# A nanobody against a Lactobacillus HicB family antitoxin

The surface this nanobody covers on the Lactobacillus type II HicB family antitoxin spans β-strands, their adjoining loops and neighbouring helices. It mixes valines and tyrosines with many acidic side chains.

Target sequence: MIGWMVAYIIMKNYPVIAKEYDDDGHYFVVTSPNVQGMVVEGDTLDEAIEEASYDIADWFEVKGKIENAVDPSDWYLEDDEKLAYVPVNLINFYKKYGEAEEQ

Starting nanobody (VHH): QVQLVESGGGLVQPGGRLRLSCAASGFEFPVRKMQWYRQSPGTERELVAAINNPSGASDYGDSVKGRFTISRDNAKTTVYLEMNSLKPEDTATYYCSALEKRQRYWGRGTQVTVSS

Predicted structure:
Amino acid sequence: MIGWMVAYIIMKNYPVIAKEYDDDGHYFVVTSPNVQGMVVEGDTLDEAIEEASYDIADWFEVKGKIENAVDPSDWYLEDDEKLAYVPVNLINFYKKYGEAEEQ
Amino acid sequence: QVQLVESGGGLVQPGGRLRLSCAASGFEFPVRKMQWYRQSPGTERELVAAINNPSGASDYGDSVKGRFTISRDNAKTTVYLEMNSLKPEDTATYYCSALEKRQRYWGRGTQVTVSS
């Protein structure tokens, strides 16, 4: 059994854009050109990144397909936008569609 | 009991318009994220649009950007999809979805057919 390899494979980092808002309290909205239609928010940057990690994983499970992370070096960022990386746990995708460990 | 009910689908000519509705019940409203997906037979389910609470931030799939608009009415616990400039390629079953506390919920879908 190669359980450590499964654990190693299940995490991938995806580039996202975090935008800070202060118009009705302080919060962040996260989107990504890499993952179109992903839009989440949180009261802190860490919370928004955590929500993004679940949303991206869910999106792959719905599609039945993992998108590769892209190189964000040519992304245009506005002054209130920051590049961030979201660790995505893919274990549920693999259990559903692929290299699931048979029980 | 959580429930999502879509309505407003139908047959429309190319270039036409439709407005889909999704009535949500059984959730702690406002639901954090509401989405529209679509699927034709033999294809992957495709994300069409998403809207978040409380900000109302939204995003769209590339194939519909500029033609479709997602919106919500929290007082009616309802999410809408305004579809303009419809094409035969938009023919699909449209599903409402809610993502709340890491649990995904689906409606039964409403059919949209754009006849050429």

All structures and outcomes here come from model predictions, and none has been measured. Numbering runs sequentially along each chain and follows no antibody scheme. Mutations are always in the binder, and each variant is compared with the working design, the best so far. At first that is the starting nanobody, which has no reliable predicted pose.

## 1. R32K/N53P/D59I

R32K/N53P/D59I is predicted to be harmful. It changes a basic side chain in CDR1, and in CDR2 adds a proline and removes an acid. Neither design docks convincingly, so contacts cannot explain the decline.

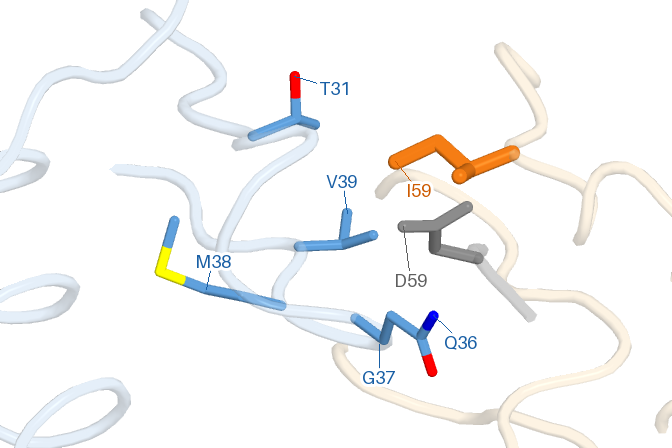
D59I near target T31, Q36, G37, M38 and V39, with the old side chain gray, the new one orange and target residues blue. Dashes in these pictures mark polar contacts in a single prediction; the text follows the consensus of the predictions, so the two can differ.

## 2. K33L/D59G/R104K

The K33L/D59G/R104K variant is predicted to bind more weakly. CDR1 loses a positive charge, CDR2 loses a negative one, and CDR3 stays basic. With the pose still unsettled, no single cause can be assigned.

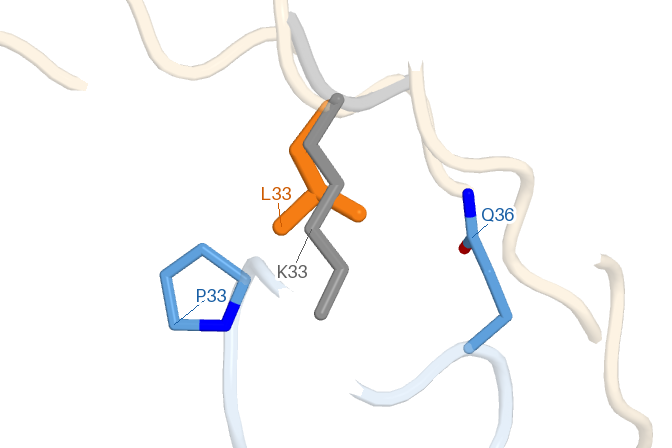
K33L with target P33 and Q36, the old binder laid onto the new pose.

## 3. N53S/A57I/L99F

N53S/A57I/L99F is predicted to be harmless, with no real gain. A smaller polar residue in CDR2 and bulkier hydrophobic ones in CDR2 and CDR3 yield no dependable pose. The starting nanobody stays.

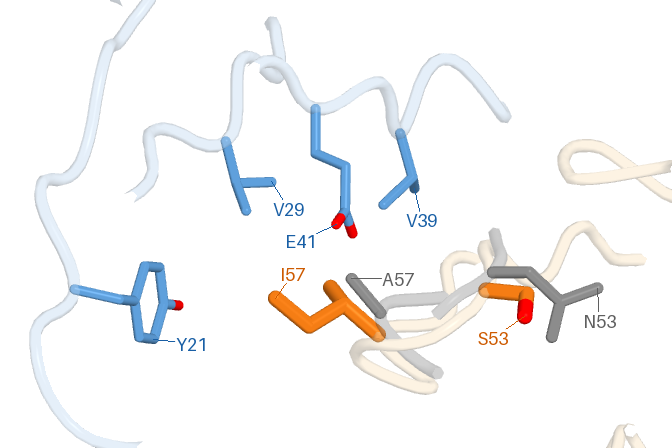
A57I and N53S with target Y21, V29, V39 and E41.

## 4. S58V/R102L/R104N

Weaker binding is predicted for S58V/R102L/R104N. It adds a valine to CDR2 and strips arginines from CDR3. Losing positive charge may be costly against an acidic target, but no trustworthy pose supports that idea.

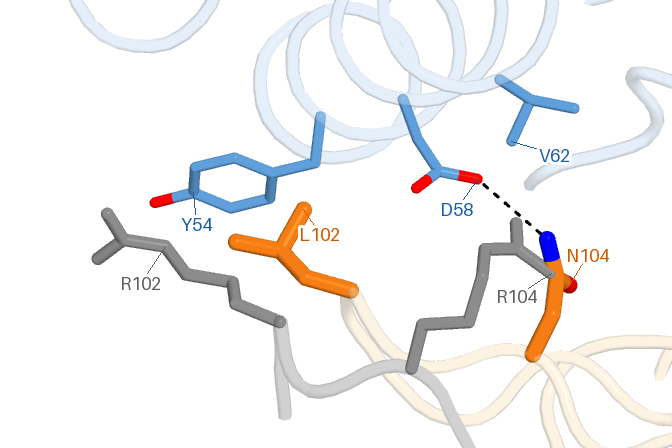
R104N and R102L with target Y54, D58 and V62.

## 5. N52T

With N52T, the nanobody is predicted to bind more tightly. A credible pose emerges, in which T52 of CDR2 rests against target V39, V40 and E41 and hydrogen-bonds to E41. Threonine offers a methyl group that asparagine lacks, which probably suits the valines. This becomes the working design.

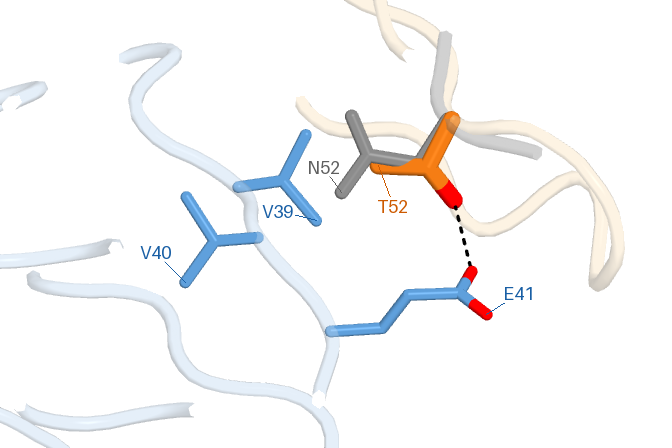
N52T with target V39, V40 and E41.

## 6. T52K/A57W/S58Y

T52K/A57W/S58Y is predicted to be very harmful. In the working design, these CDR2 positions face a hydrophobic patch: T52 lies along target V39 to E41, A57 meets target V29, and S58 grazes target V39. The variant has no reliable pose, perhaps because a charge and bulky rings cannot all fit there.

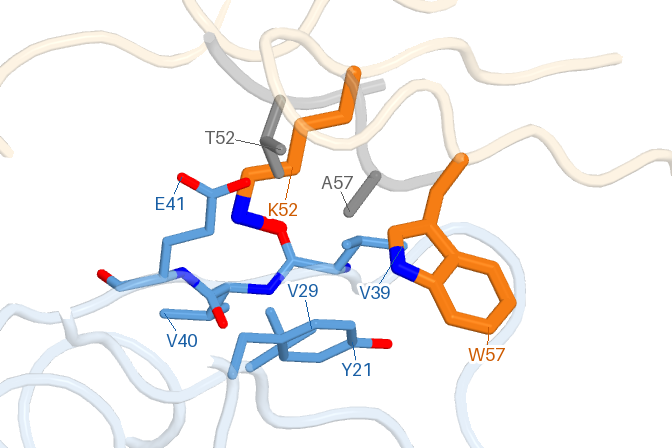
T52K and A57W with target Y21, V29, V39, V40 and E41.

## 7. N53R

On its own, N53R is predicted to be harmful. N53 in CDR2 only brushes target E41, and with arginine the pose becomes uncertain. The contacts do not show why, but a nearby acid is evidently no guarantee that a positive charge will help.

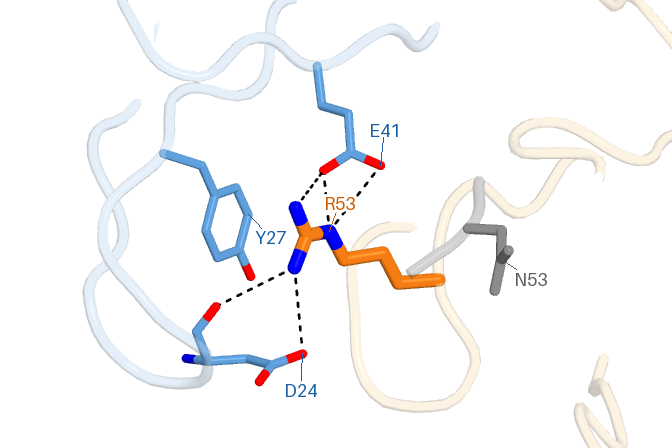
N53R with target D24, Y27 and E41.

## 8. S55L/L99K/R102G

The S55L/L99K/R102G variant is predicted to bind much more weakly. Before mutation, S55 in CDR2 touches target Y27 and hydrogen-bonds to target E41. In CDR3, L99 lies against target D58, while R102 pairs with target E51 and leans on target Y54. No firm pose survives. Losing the serine hydroxyl and the arginine charge could each contribute.

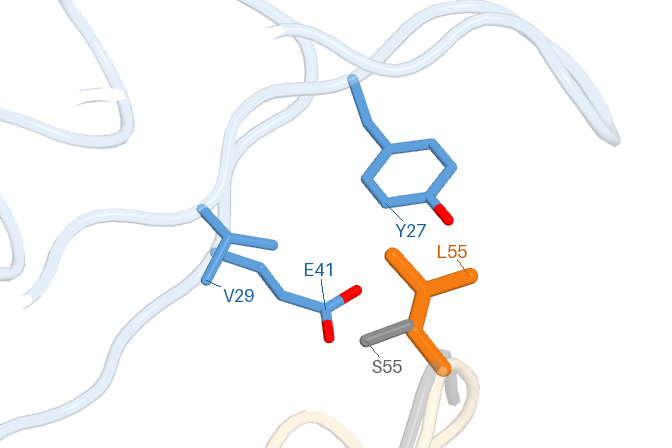
S55L with target Y27, V29 and E41, the variant laid onto the earlier design's pose.

## 9. R104E

The charge reversal R104E is predicted to be harmful. R104 in CDR3 forms a salt bridge with target D58 and contacts target V62, whereas the glutamate variant cannot be placed reliably. Repulsion from target D58 is a likely reason.

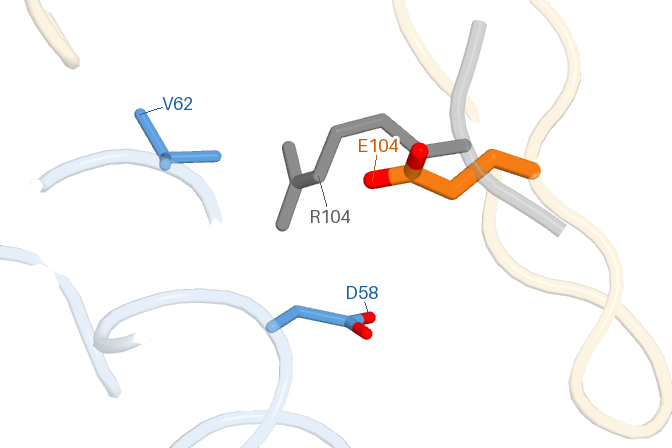
R104E with target D58 and V62.

## 10. K33S/P54L/S55P

Far weaker binding is predicted for K33S/P54L/S55P. K33 in CDR1 normally hydrogen-bonds to the backbone of target V39 and forms a salt bridge with target D55. In CDR2, P54 skims target E41 and S55 hydrogen-bonds to it. The variant loses its defined pose. Serine lacks lysine's reach and charge, and proline lacks both a hydroxyl and a backbone NH, so several losses may add up.

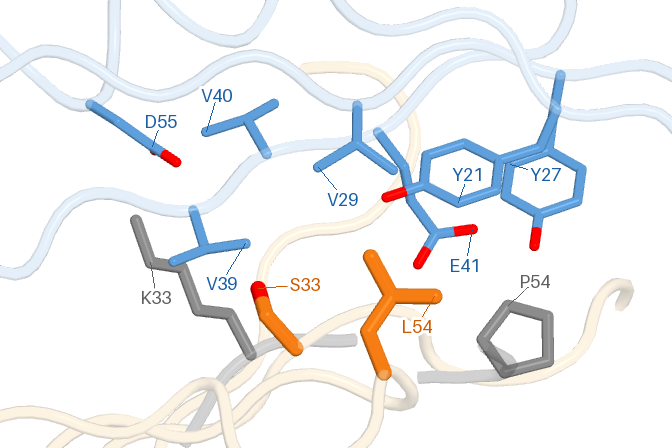
K33S and P54L with target Y27, V39, E41, D55 and neighbours.

## 11. N53L

N53L is predicted to be helpful. Like asparagine, this CDR2 leucine makes only glancing contact with target E41. Elsewhere, binder R32 gains a salt bridge with target E41, while binder D59 and D62 lose contact with target V39 and Q36, respectively. The benefit may be indirect, through loop positioning. N53L joins the working design.

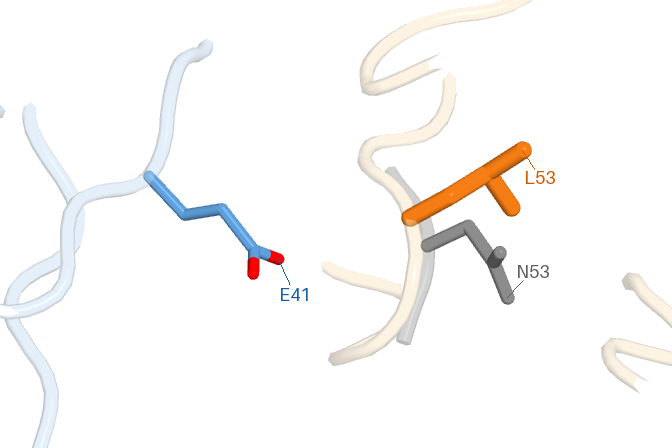
N53L with target E41.

## 12. T52L/P54R/L99Y

Together, T52L/P54R/L99Y are predicted to be helpful. L52 gives up threonine's hydrogen bond but extends its contact from target V39, V40 and E41 to V29. Where proline hardly met the target, R54 forms salt bridges with target D24 and D43, hydrogen-bonds to the D24 backbone, and lies against Y27 and E41. In CDR3, leucine's contact with target D58 gives way to Y99's light touch on target Y54, D55 and D58.

Binder S55 also reaches target Y21 but loses its backbone hydrogen bond to E41, and binder R32 loses its bridge to that acid. Broader hydrophobic contact and new charge pairing plausibly outweigh the losses, though neither is tested alone. All three mutations carry forward.

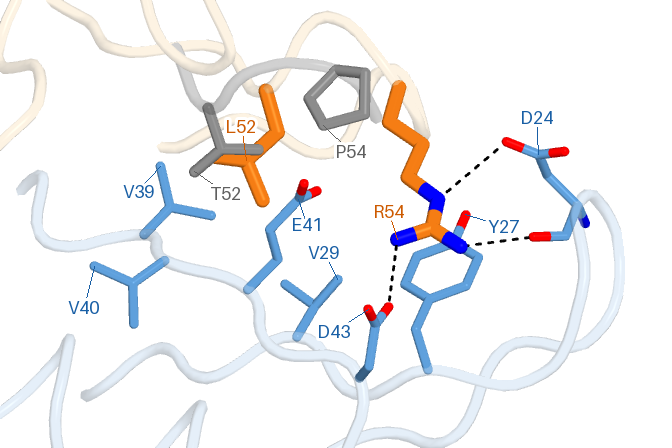
T52L and P54R with target D24, Y27, V29, V39, V40, E41 and D43.

## 13. P30R/A57V/R102P

The P30R/A57V/R102P variant is predicted to bind more tightly. R30 in CDR1 makes a salt bridge with target D24, where proline had no lasting contact. V57 firms up alanine's faint contact with target V29 and V39. P102 gives up arginine's interactions with target E51 and Y54.

Elsewhere, binder R32 gains salt bridges with target E41 and E47, and framework E44 pairs with target K96, while binder R104 loses its bridge to target D58. Gains in CDR1 and CDR2 may offset the CDR3 losses. This is the new working design.

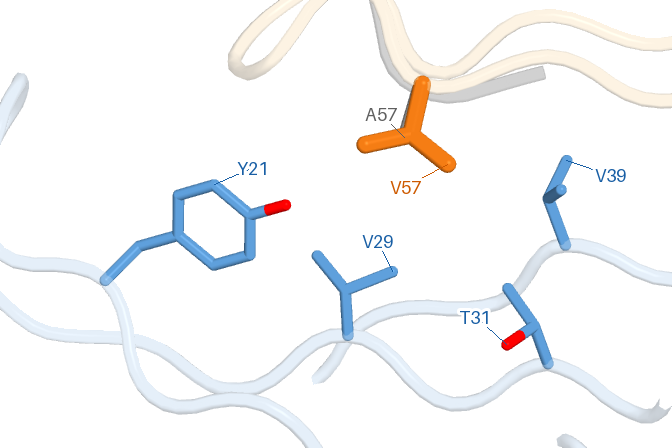
A57V with target Y21, V29, T31 and V39.

## 14. R32H/V57I/Y99Q

R32H/V57I/Y99Q is predicted to be harmful. R32 pairs with target E41, D43 and E47, but the shorter, mostly neutral histidine just grazes target E41 and E51. I57 keeps target V29 and trades V39 for Y21. Binder position 99 stays marginal, moving from target E51 to D55. Binder R54 also loses its bridge to target E41, so reduced charge pairing is a plausible cause.

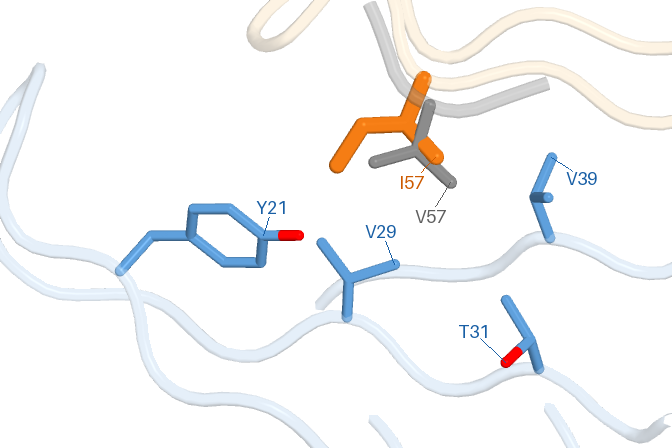
V57I with target Y21, V29, T31 and V39.

## 15. E28T/F29S/L52I

For E28T/F29S/L52I, the prediction is much weaker binding. I52 keeps target V39, V40 and E41 but misses V29, which leucine reaches. Binder positions 28 and 29 in CDR1 have no persistent target contact either way. The contacts hardly explain so large a drop; removing the phenylalanine might unsettle CDR1.

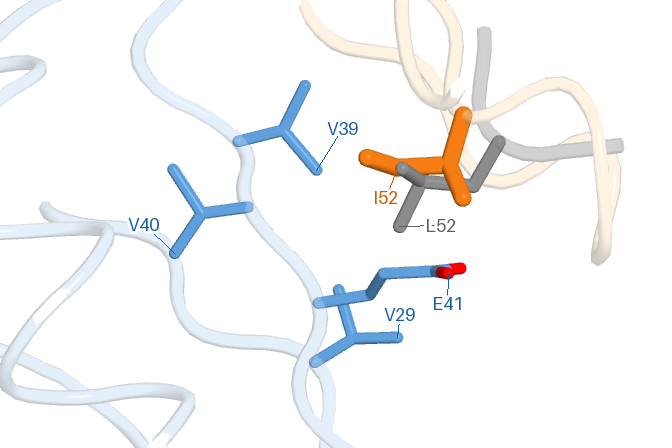
L52I with target V29, V39, V40 and E41.

## 16. R54P/S55V/Y99D

R54P/S55V/Y99D is predicted to be strongly harmful. It removes R54's interactions with target D24, Y27, E41 and D43, enlarges S55 beside target Y21 and Y27, and introduces an acid where Y99 brushes target E51. No dependable pose remains. Charge loss, crowding and repulsion could all play a part.

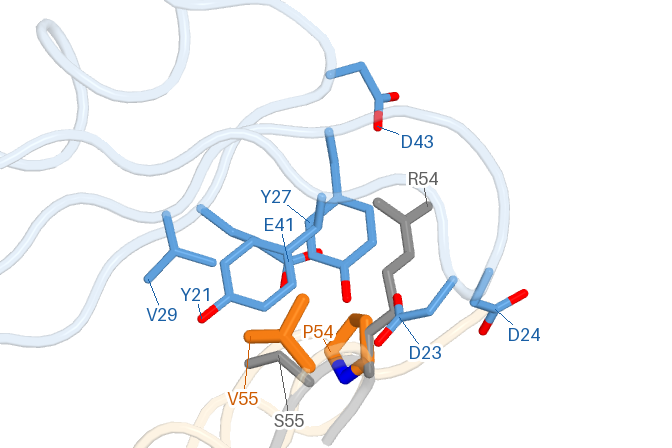
R54P and S55V with target Y21, D24, Y27, E41, D43 and neighbours, the variant laid onto the earlier design's pose.

## The final design and what the target wants

The best design is variant 13, which carries P30R/N52L/N53L/P54R/A57V/L99Y/R102P. It has a confidently modelled interface and is predicted to bind far more tightly than the start.

Final sequence: QVQLVESGGGLVQPGGRLRLSCAASGFEFRVRKMQWYRQSPGTERELVAAILLRSGVSDYGDSVKGRFTISRDNAKTTVYLEMNSLKPEDTATYYCSAYEKPQRYWGRGTQVTVSS

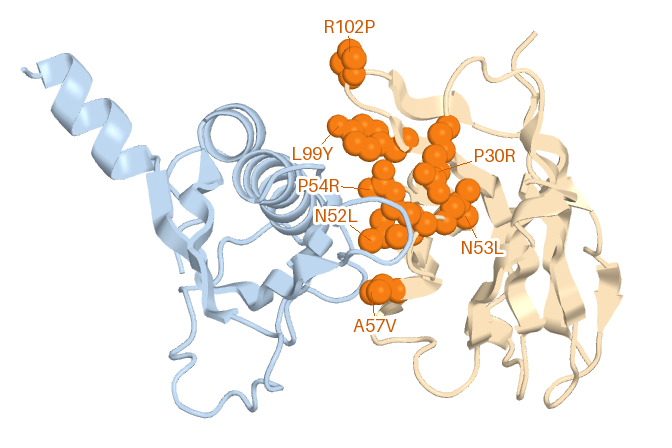
The whole final complex, with the target pale blue, the binder pale orange and side chains that differ from the start as orange spheres.

The predictions favor moderately sized hydrophobic side chains over target V29, V39 and V40, supplied by binder L52 and V57. Beside them, a small S55 sits against target Y21 and Y27. Leucine is favored at binder position 53, despite little direct contact.

Around this patch, they favor long basic side chains. Binder R30 meets target D24; R32 meets E41, D43 and E47; R54 meets E41 and D43; K33 meets D55; and K101 meets E50 and E51. At the edges, binder E44 pairs with target K96, and binder D59 and Y60 hydrogen-bond to the backbone of target G37.

The predictions argue against arginine at binder position 53 and glutamate at 104. Evidence from combined mutations, which is less certain, also discourages removing the charge at binder positions 32, 33 or 54, replacing S55 or F29, or crowding the valine patch with lysine and large aromatic rings.